Biochemist: The target is a bacterial rhodanese domain-containing protein: MPYQINFNMSIECIDKDELLRRINEKSASDFVIVDTVAKYDGNKYKIKGAKTVPYPEVVDRRSELAEFDEIIIYCKHKDCIASKKAALGLKLLNIPNVKVYEGGIDEWTALNLPLENE

The starting design is a 68-residue minibinder: QSLKETAKIAFPFIKDFKRKLLPGVKDIKLEGFSIAKENEYYTDYNADLSFRFGGVNYRDRLRVRLPN

Structure prediction before any mutation:
């Protein structure tokens, strides 16, 4: 009786170490980190260098993101689906090189990795 | 099941998927539907689609997996 349709779409996910490498390798790549949750979660902080785009706005604000070679989206934690949904929406609009950092702001702050104020 | 019948069954789910990912999407049309791959357990189809979002017309191909 289970549902019987699957859509074979995937989003590349990266971990904290790969994201940290991006942040530390300034001259090598043209990327944007997208914070989808800061305005909803009362967080004072975002990942260092992140651009705040609430998850309902990501697809509509795609022109601000598409100017970068790589787009890395995160949300609150590994079980949050908002970043993956936003990334899939961008992929459906043919925006290339969209990735998700699955650990989210909760992992980043728990590990005391580089942050900045909202 | 014929390809046409399978397309009729799948298209409502394809539309729902796009509407959930692209709020405000319009004019979703199925332009083509073909077998991409099959084996003992499932068949993958290519669904060729057109749609409009933000006043822009798009075309894409969605891979759709159905169990046999």
């Amino acid at each position: 009786m289970p549902y019987q349709i699957n859509f074979n779409m995937s989003i590349e996910c990266i971990d904290k170490d790969e994201l940290l490498r991006r942040i530390n390798e300034k001259s090598a790549s043209d990327f944007v980190i997208v914070d989808t949750v800061a305005k909803y979660d009362g967080n004072k902080y975002k990942i260092k260098g992140a651009k705040t785009v609430p998850y309902p706005e990501v697809v509509d604000r795609r022109s601000e993101l598409a100017e970068f070679d790589e787009i890395i989206i995160y949300c609150k934690h590994k079980d949050c689906i908002a970043s993956k949904k936003a990334a899939l929406g961008l992929k459906l609009l043919n925006i290339p090189n969209v990735k998700v950092y699955e650990g989210g702001i909760d992992e980043w702050t728990a590990l005391n990795l580089p942050l900045e104020n909202e | 099941q014929s390809l046409k019948e399978t397309a009729k069954i799948a298209f409502p789910f394809i539309k729902d998927f796009k509407r959930k990912l692209l709020p405000g999407v319009k004019d979703i049309k199925l332009e083509g539907f073909s077998i991409a791959k099959e084996n003992e357990y499932y068949t993958d189809y290519n669904a060729d689609l057109s749609f409009r979002f933000g006043g822009v017309n798009y075309r894409d191909r969605l891979r759709v997996r159905l169990p046999n």

What is the site like?

Structural biologist: It combines the target's N-terminal loop, Y3 to M9, with a mostly helical surface where hydrophobic V59, L88, L92 and L93 lie alongside charged D60, R62 and K85. All structures and binding effects here are computed, not measured.

Biochemist: Take I14T with L21F, both in the binder's helix. Would you rate the pair positive, negative or null for affinity?

Structural biologist: The starting design has no reliable placement on the target, so its contacts are unknown. The prediction is negative. The mutant cannot be placed either, leaving the loss unexplained.

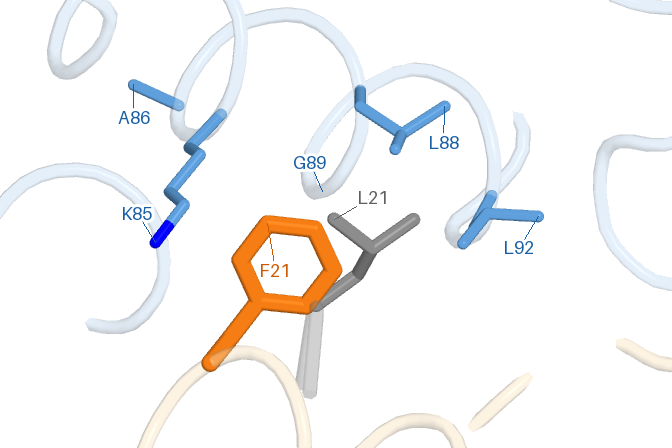
L21F near target K85, L88 and L92, with the old side chain gray, the new one orange and target residues blue. In every panel, a dashed line is a polar contact in that particular model; the text follows the consensus of the predictions, so the two can differ.

Biochemist: Does L21E alone, putting a charge on that helix, make the starting design a weaker binder?

Structural biologist: Yes, it is predicted to be weaker. Its position remains uncertain, so no contact accounts for that.

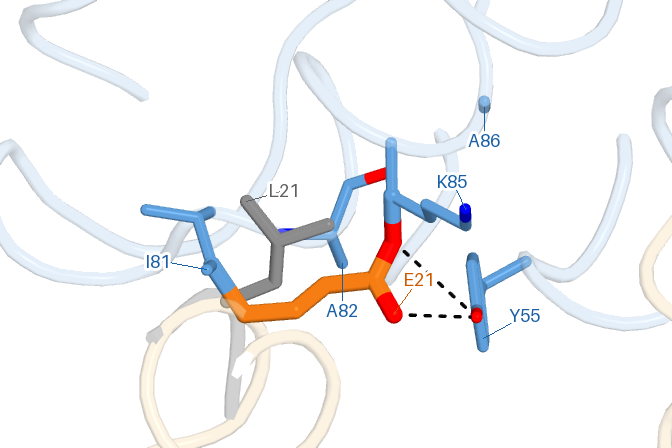
L21E near target Y55, I81 and K85, with the old binder overlaid on the new pose.

Biochemist: Does F53H, in the binder's second strand, push affinity up or down?

Structural biologist: Down, by prediction. Histidine is more polar, but again there is no trustworthy complex to interpret. The starting sequence remains the working design.

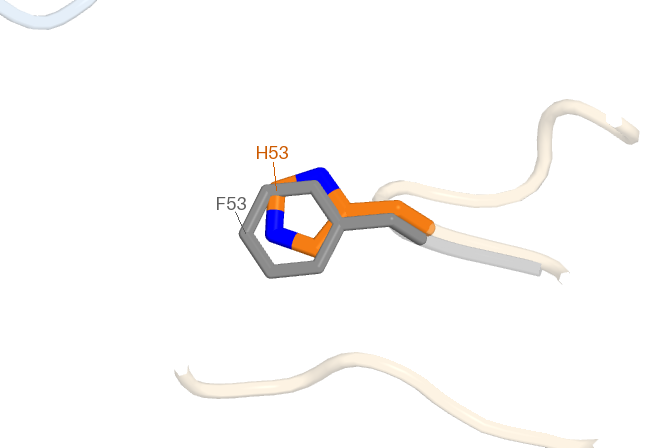
F53H, with the old binder overlaid on the new pose and no target residue close enough to draw.

Biochemist: How would you rate R63E, a charge reversal in the third strand?

Structural biologist: Positive for predicted affinity. The binder now has a defined pose, where E63 pairs backbone to backbone with target N8, rests against it and makes a further hydrogen bond to it. Glutamate may help align the strand with the target's loop. This becomes the working design.

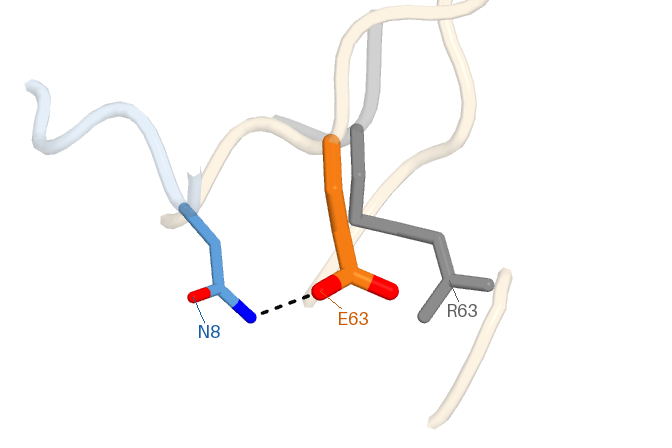
R63E beside target N8.

Biochemist: The binder's helix residue K20 has no consistent target contact. Does K20E weaken binding?

Structural biologist: No, predicted binding is far stronger. E20 lies against target K85 and forms a salt bridge, so attraction probably replaces repulsion between lysines. Binder K18 and D60 also reach target L92, while binder L62 leaves target M9. The working design takes on K20E.

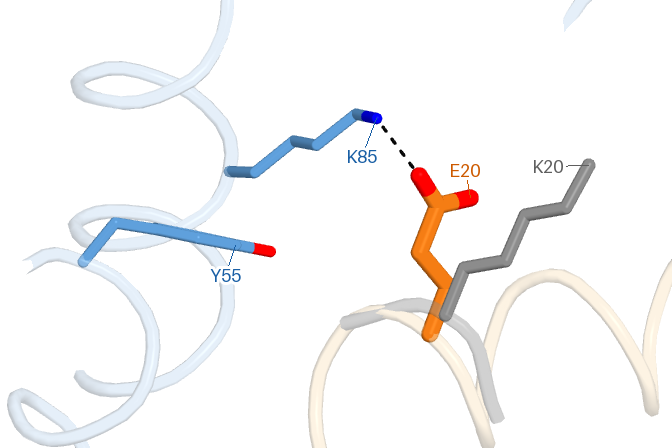
K20E with target Y55 and K85.

Biochemist: In that helix, F13 touches target I5, and F17 touches target F7 and M9. I'd welcome your opinion on whether F13I with F17Y moves affinity up or down.

Structural biologist: Down, in the prediction. Both keep their partners, though binder D60 loses target L92. A smaller side chain at 13 or an added hydroxyl at 17 might suit these nonpolar neighbours less well, but the effects cannot be separated.

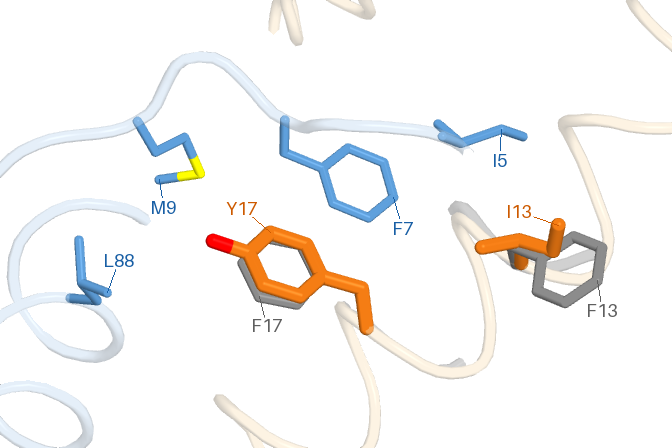
F13I and F17Y with target I5, F7, M9 and L88.

Biochemist: The binder's I9, in the helix, contacts target Y3, and its R65, in the third strand, pairs backbones with target N6. Rate I9M with R65G.

Structural biologist: Null, most likely, for computed affinity. M9 has no steady partner and binder E63 loses its extra hydrogen bond to target N8, but G65 keeps the backbone bond, which needs no side chain. Neither mutation is kept.

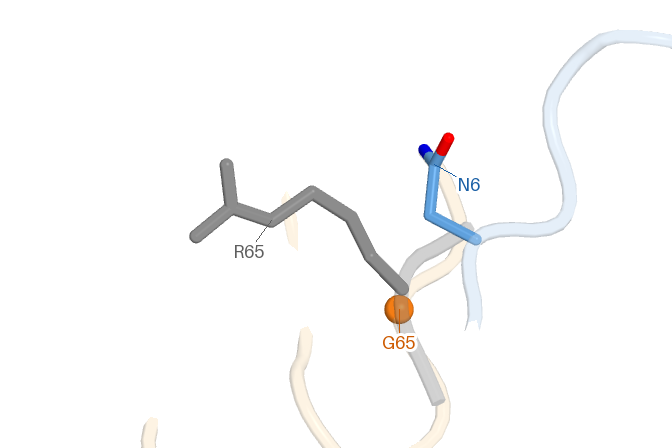
R65G beside target N6.

Biochemist: Binder K18, in the helix, rests on target L92, while G54, in a binder loop, has no regular contact. Does K18I with G54E make a weaker binder?

Structural biologist: No, a stronger one is predicted. E54 forms a salt bridge with target R62, despite the like charge of target D60 nearby. I18 only grazes L92, binder L21 loses it, and binder F17 gains target L88. The bridge is a plausible cause, but neither mutation appears alone. Both join the working design.

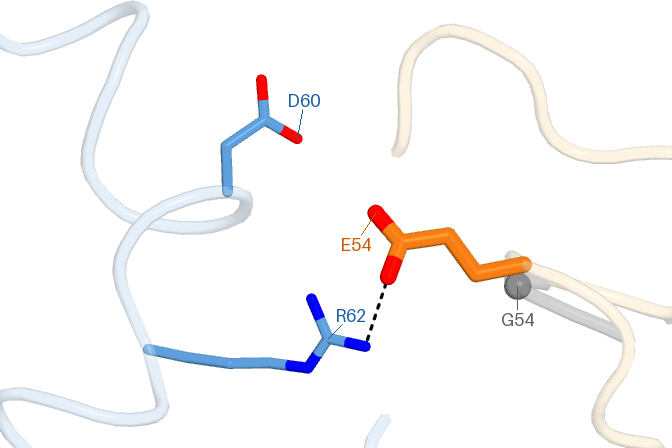
G54E with target D60 and R62.

Biochemist: L66, in the binder's third strand, lies against target I5. Which way does L66I push affinity?

Structural biologist: Neither way, the prediction suggests. I66 still meets I5, so the change in branching seems tolerated. Leucine stays.

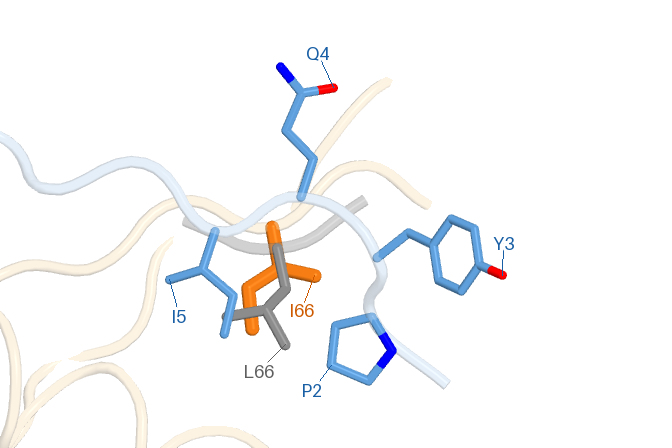
L66I with target P2, Y3, Q4 and I5.

Biochemist: And how do you rate L66V, which shortens that same side chain?

Structural biologist: Predicted null. V66 contacts target Y3 instead of I5, perhaps trading one modest contact for another. The working design is unchanged.

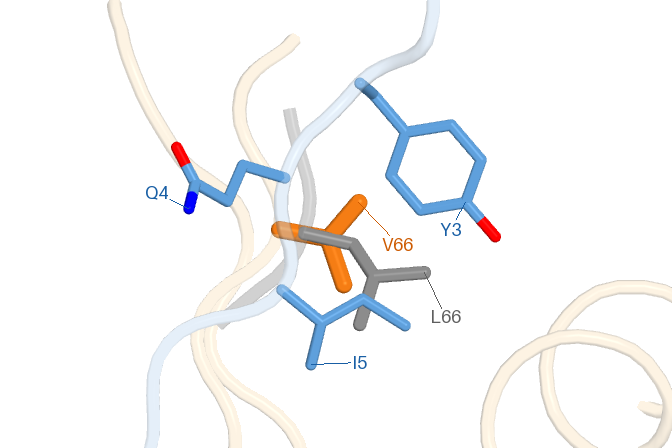
L66V with target Y3, Q4 and I5.

Biochemist: The binder's N-terminal Q1 has no stable partner, and its loop residue L22 nestles among target V59, G89, L92 and L93. Does Q1W with L22S weaken binding?

Structural biologist: Yes, the modelled binding is far weaker. W1 finds no lasting contact, and S22 only skims that patch. Binder L62 loses target F7, although binder L21 gains target L92 and binder Y58 gains target N94. Small, polar serine probably leaves the hydrophobic patch poorly covered, though Q1W may contribute.

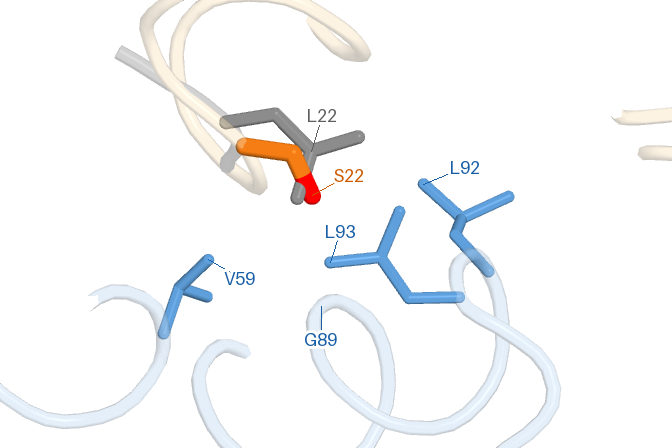
L22S with target V59, G89, L92 and L93.

Biochemist: Binder F17 now spans target F7, M9 and L88, and binder E63 hydrogen-bonds to target N8. Does F17V with E63S send affinity up or down?

Structural biologist: Down, as computed. V17 reaches only F7. S63 keeps the backbone pairing and packing with N8 but loses the additional hydrogen bond. Binder I14, L22 and F53 also lose target F7, G89 and R62, respectively. I suspect the missing ring, since that hydrogen bond also disappears in the neutral I9M, R65G mutant, but either mutation could matter.

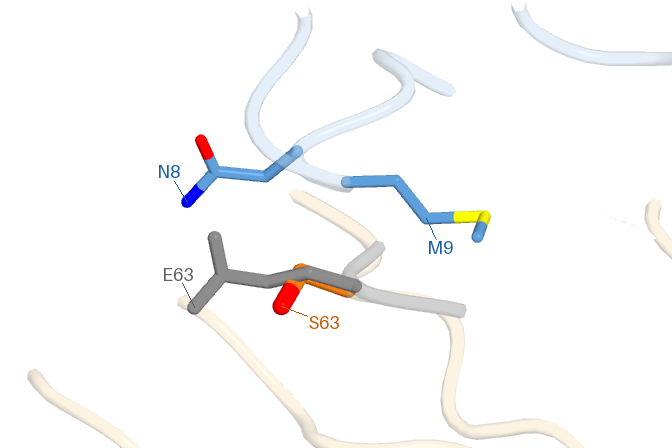
E63S with target N8 and M9.

Biochemist: Binder E20 leans on target K85 and bridges to it, while P67, in the third strand, touches target Q4. Is E20D with P67R positive, negative or null?

Structural biologist: Null is the expectation. D20 keeps the salt bridge without the packing, and R67 stays against Q4 and adds a backbone hydrogen bond. Charge may matter more than length at 20, or the changes may offset each other. Neither is carried forward.

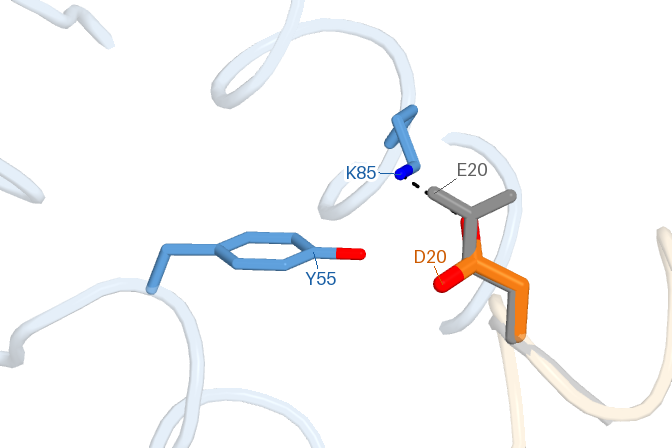
E20D with target Y55 and K85.

Biochemist: Y58, in the binder's third strand, sits against target L93, and binder Q1 still lacks a partner. Does Q1M with Y58I make binding weaker?

Structural biologist: Yes, much weaker by prediction. M1 merely brushes target Y3, and I58 has only glancing contact with target L92, L93 and N94. Isoleucine may lack the ring's reach and broad face. However, both mutants with large losses also change Q1, so a role for that residue remains possible.

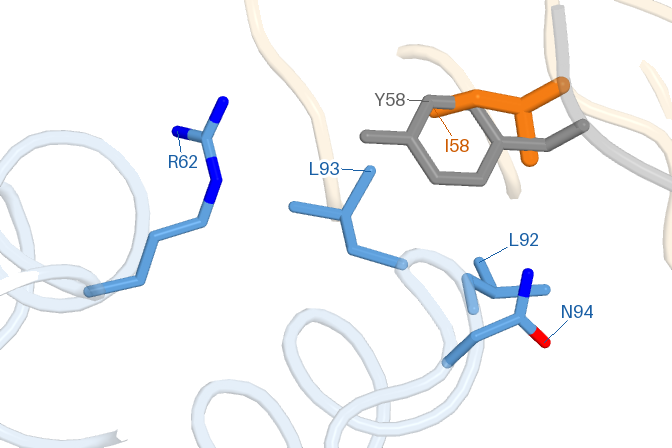
Y58I with target R62, L92, L93 and N94.

Biochemist: In the working design, F53 covers target V59, R62 and L93. What is your opinion of F53M, up or down?

Structural biologist: Neither direction, it seems, for modelled affinity. M53 retains only L93, so a flexible hydrophobic side chain may suffice. That would fit the loss with polar histidine, although that comes from a design with an uncertain pose. Phenylalanine stays.

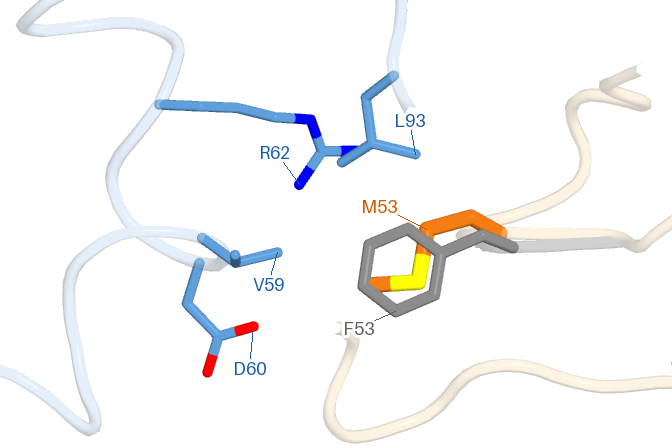
F53M with target V59, D60, R62 and L93.

Biochemist: The binder's helix residue L21 contacts target K85 and L88. Rate L21I combined with the same F53M.

Structural biologist: Most likely null, as predicted affinity hardly moves. I21 keeps both partners, and M53 again touches only target L93. Since F53M alone is neutral, isoleucine appears acceptable at 21. The working design stands.

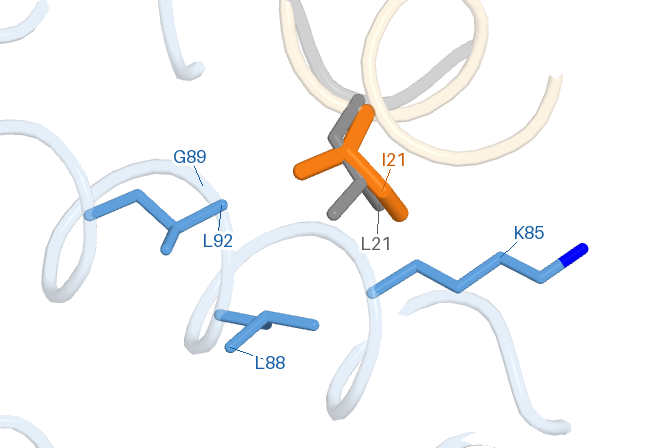
L21I with target K85, L88, G89 and L92.

Biochemist: Which design comes out best overall?

Structural biologist: The one carrying K18I, K20E, G54E and R63E. It ranks far above the start, and its interface is confidently predicted. Its sequence is: QSLKETAKIAFPFIKDFIRELLPGVKDIKLEGFSIAKENEYYTDYNADLSFRFEGVNYRDRLEVRLPN

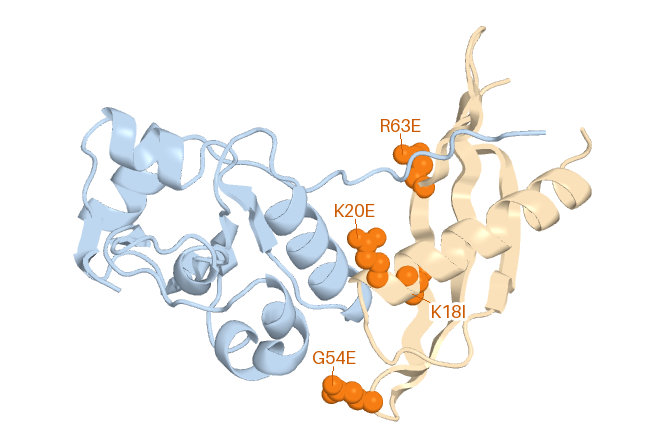
The whole final complex, with the target pale blue, the binder pale orange and side chains that differ from the start as orange spheres.

Biochemist: So what does this target want from a binder?

Structural biologist: The predictions favor a strand running along the target's N-terminal loop, with binder positions 63 and 65 pairing with the backbones of target N8 and N6. Glutamate outperforms arginine at 63. They also favor an acidic side chain at binder 20, facing target K85, and possibly another at 54, facing target R62.

Alongside these, they favor hydrophobic cover: binder F17 over target F7, M9 and L88, and binder L22 and Y58 around target L93, though the evidence for each comes from paired mutations. Leucine or isoleucine serves at binder 21, phenylalanine or methionine at 53, and leucine, isoleucine or valine at 66. They argue against a positive charge facing target K85, against shrinking binder 17, 22 or 58, and, less surely, against polar side chains at 21 or 53.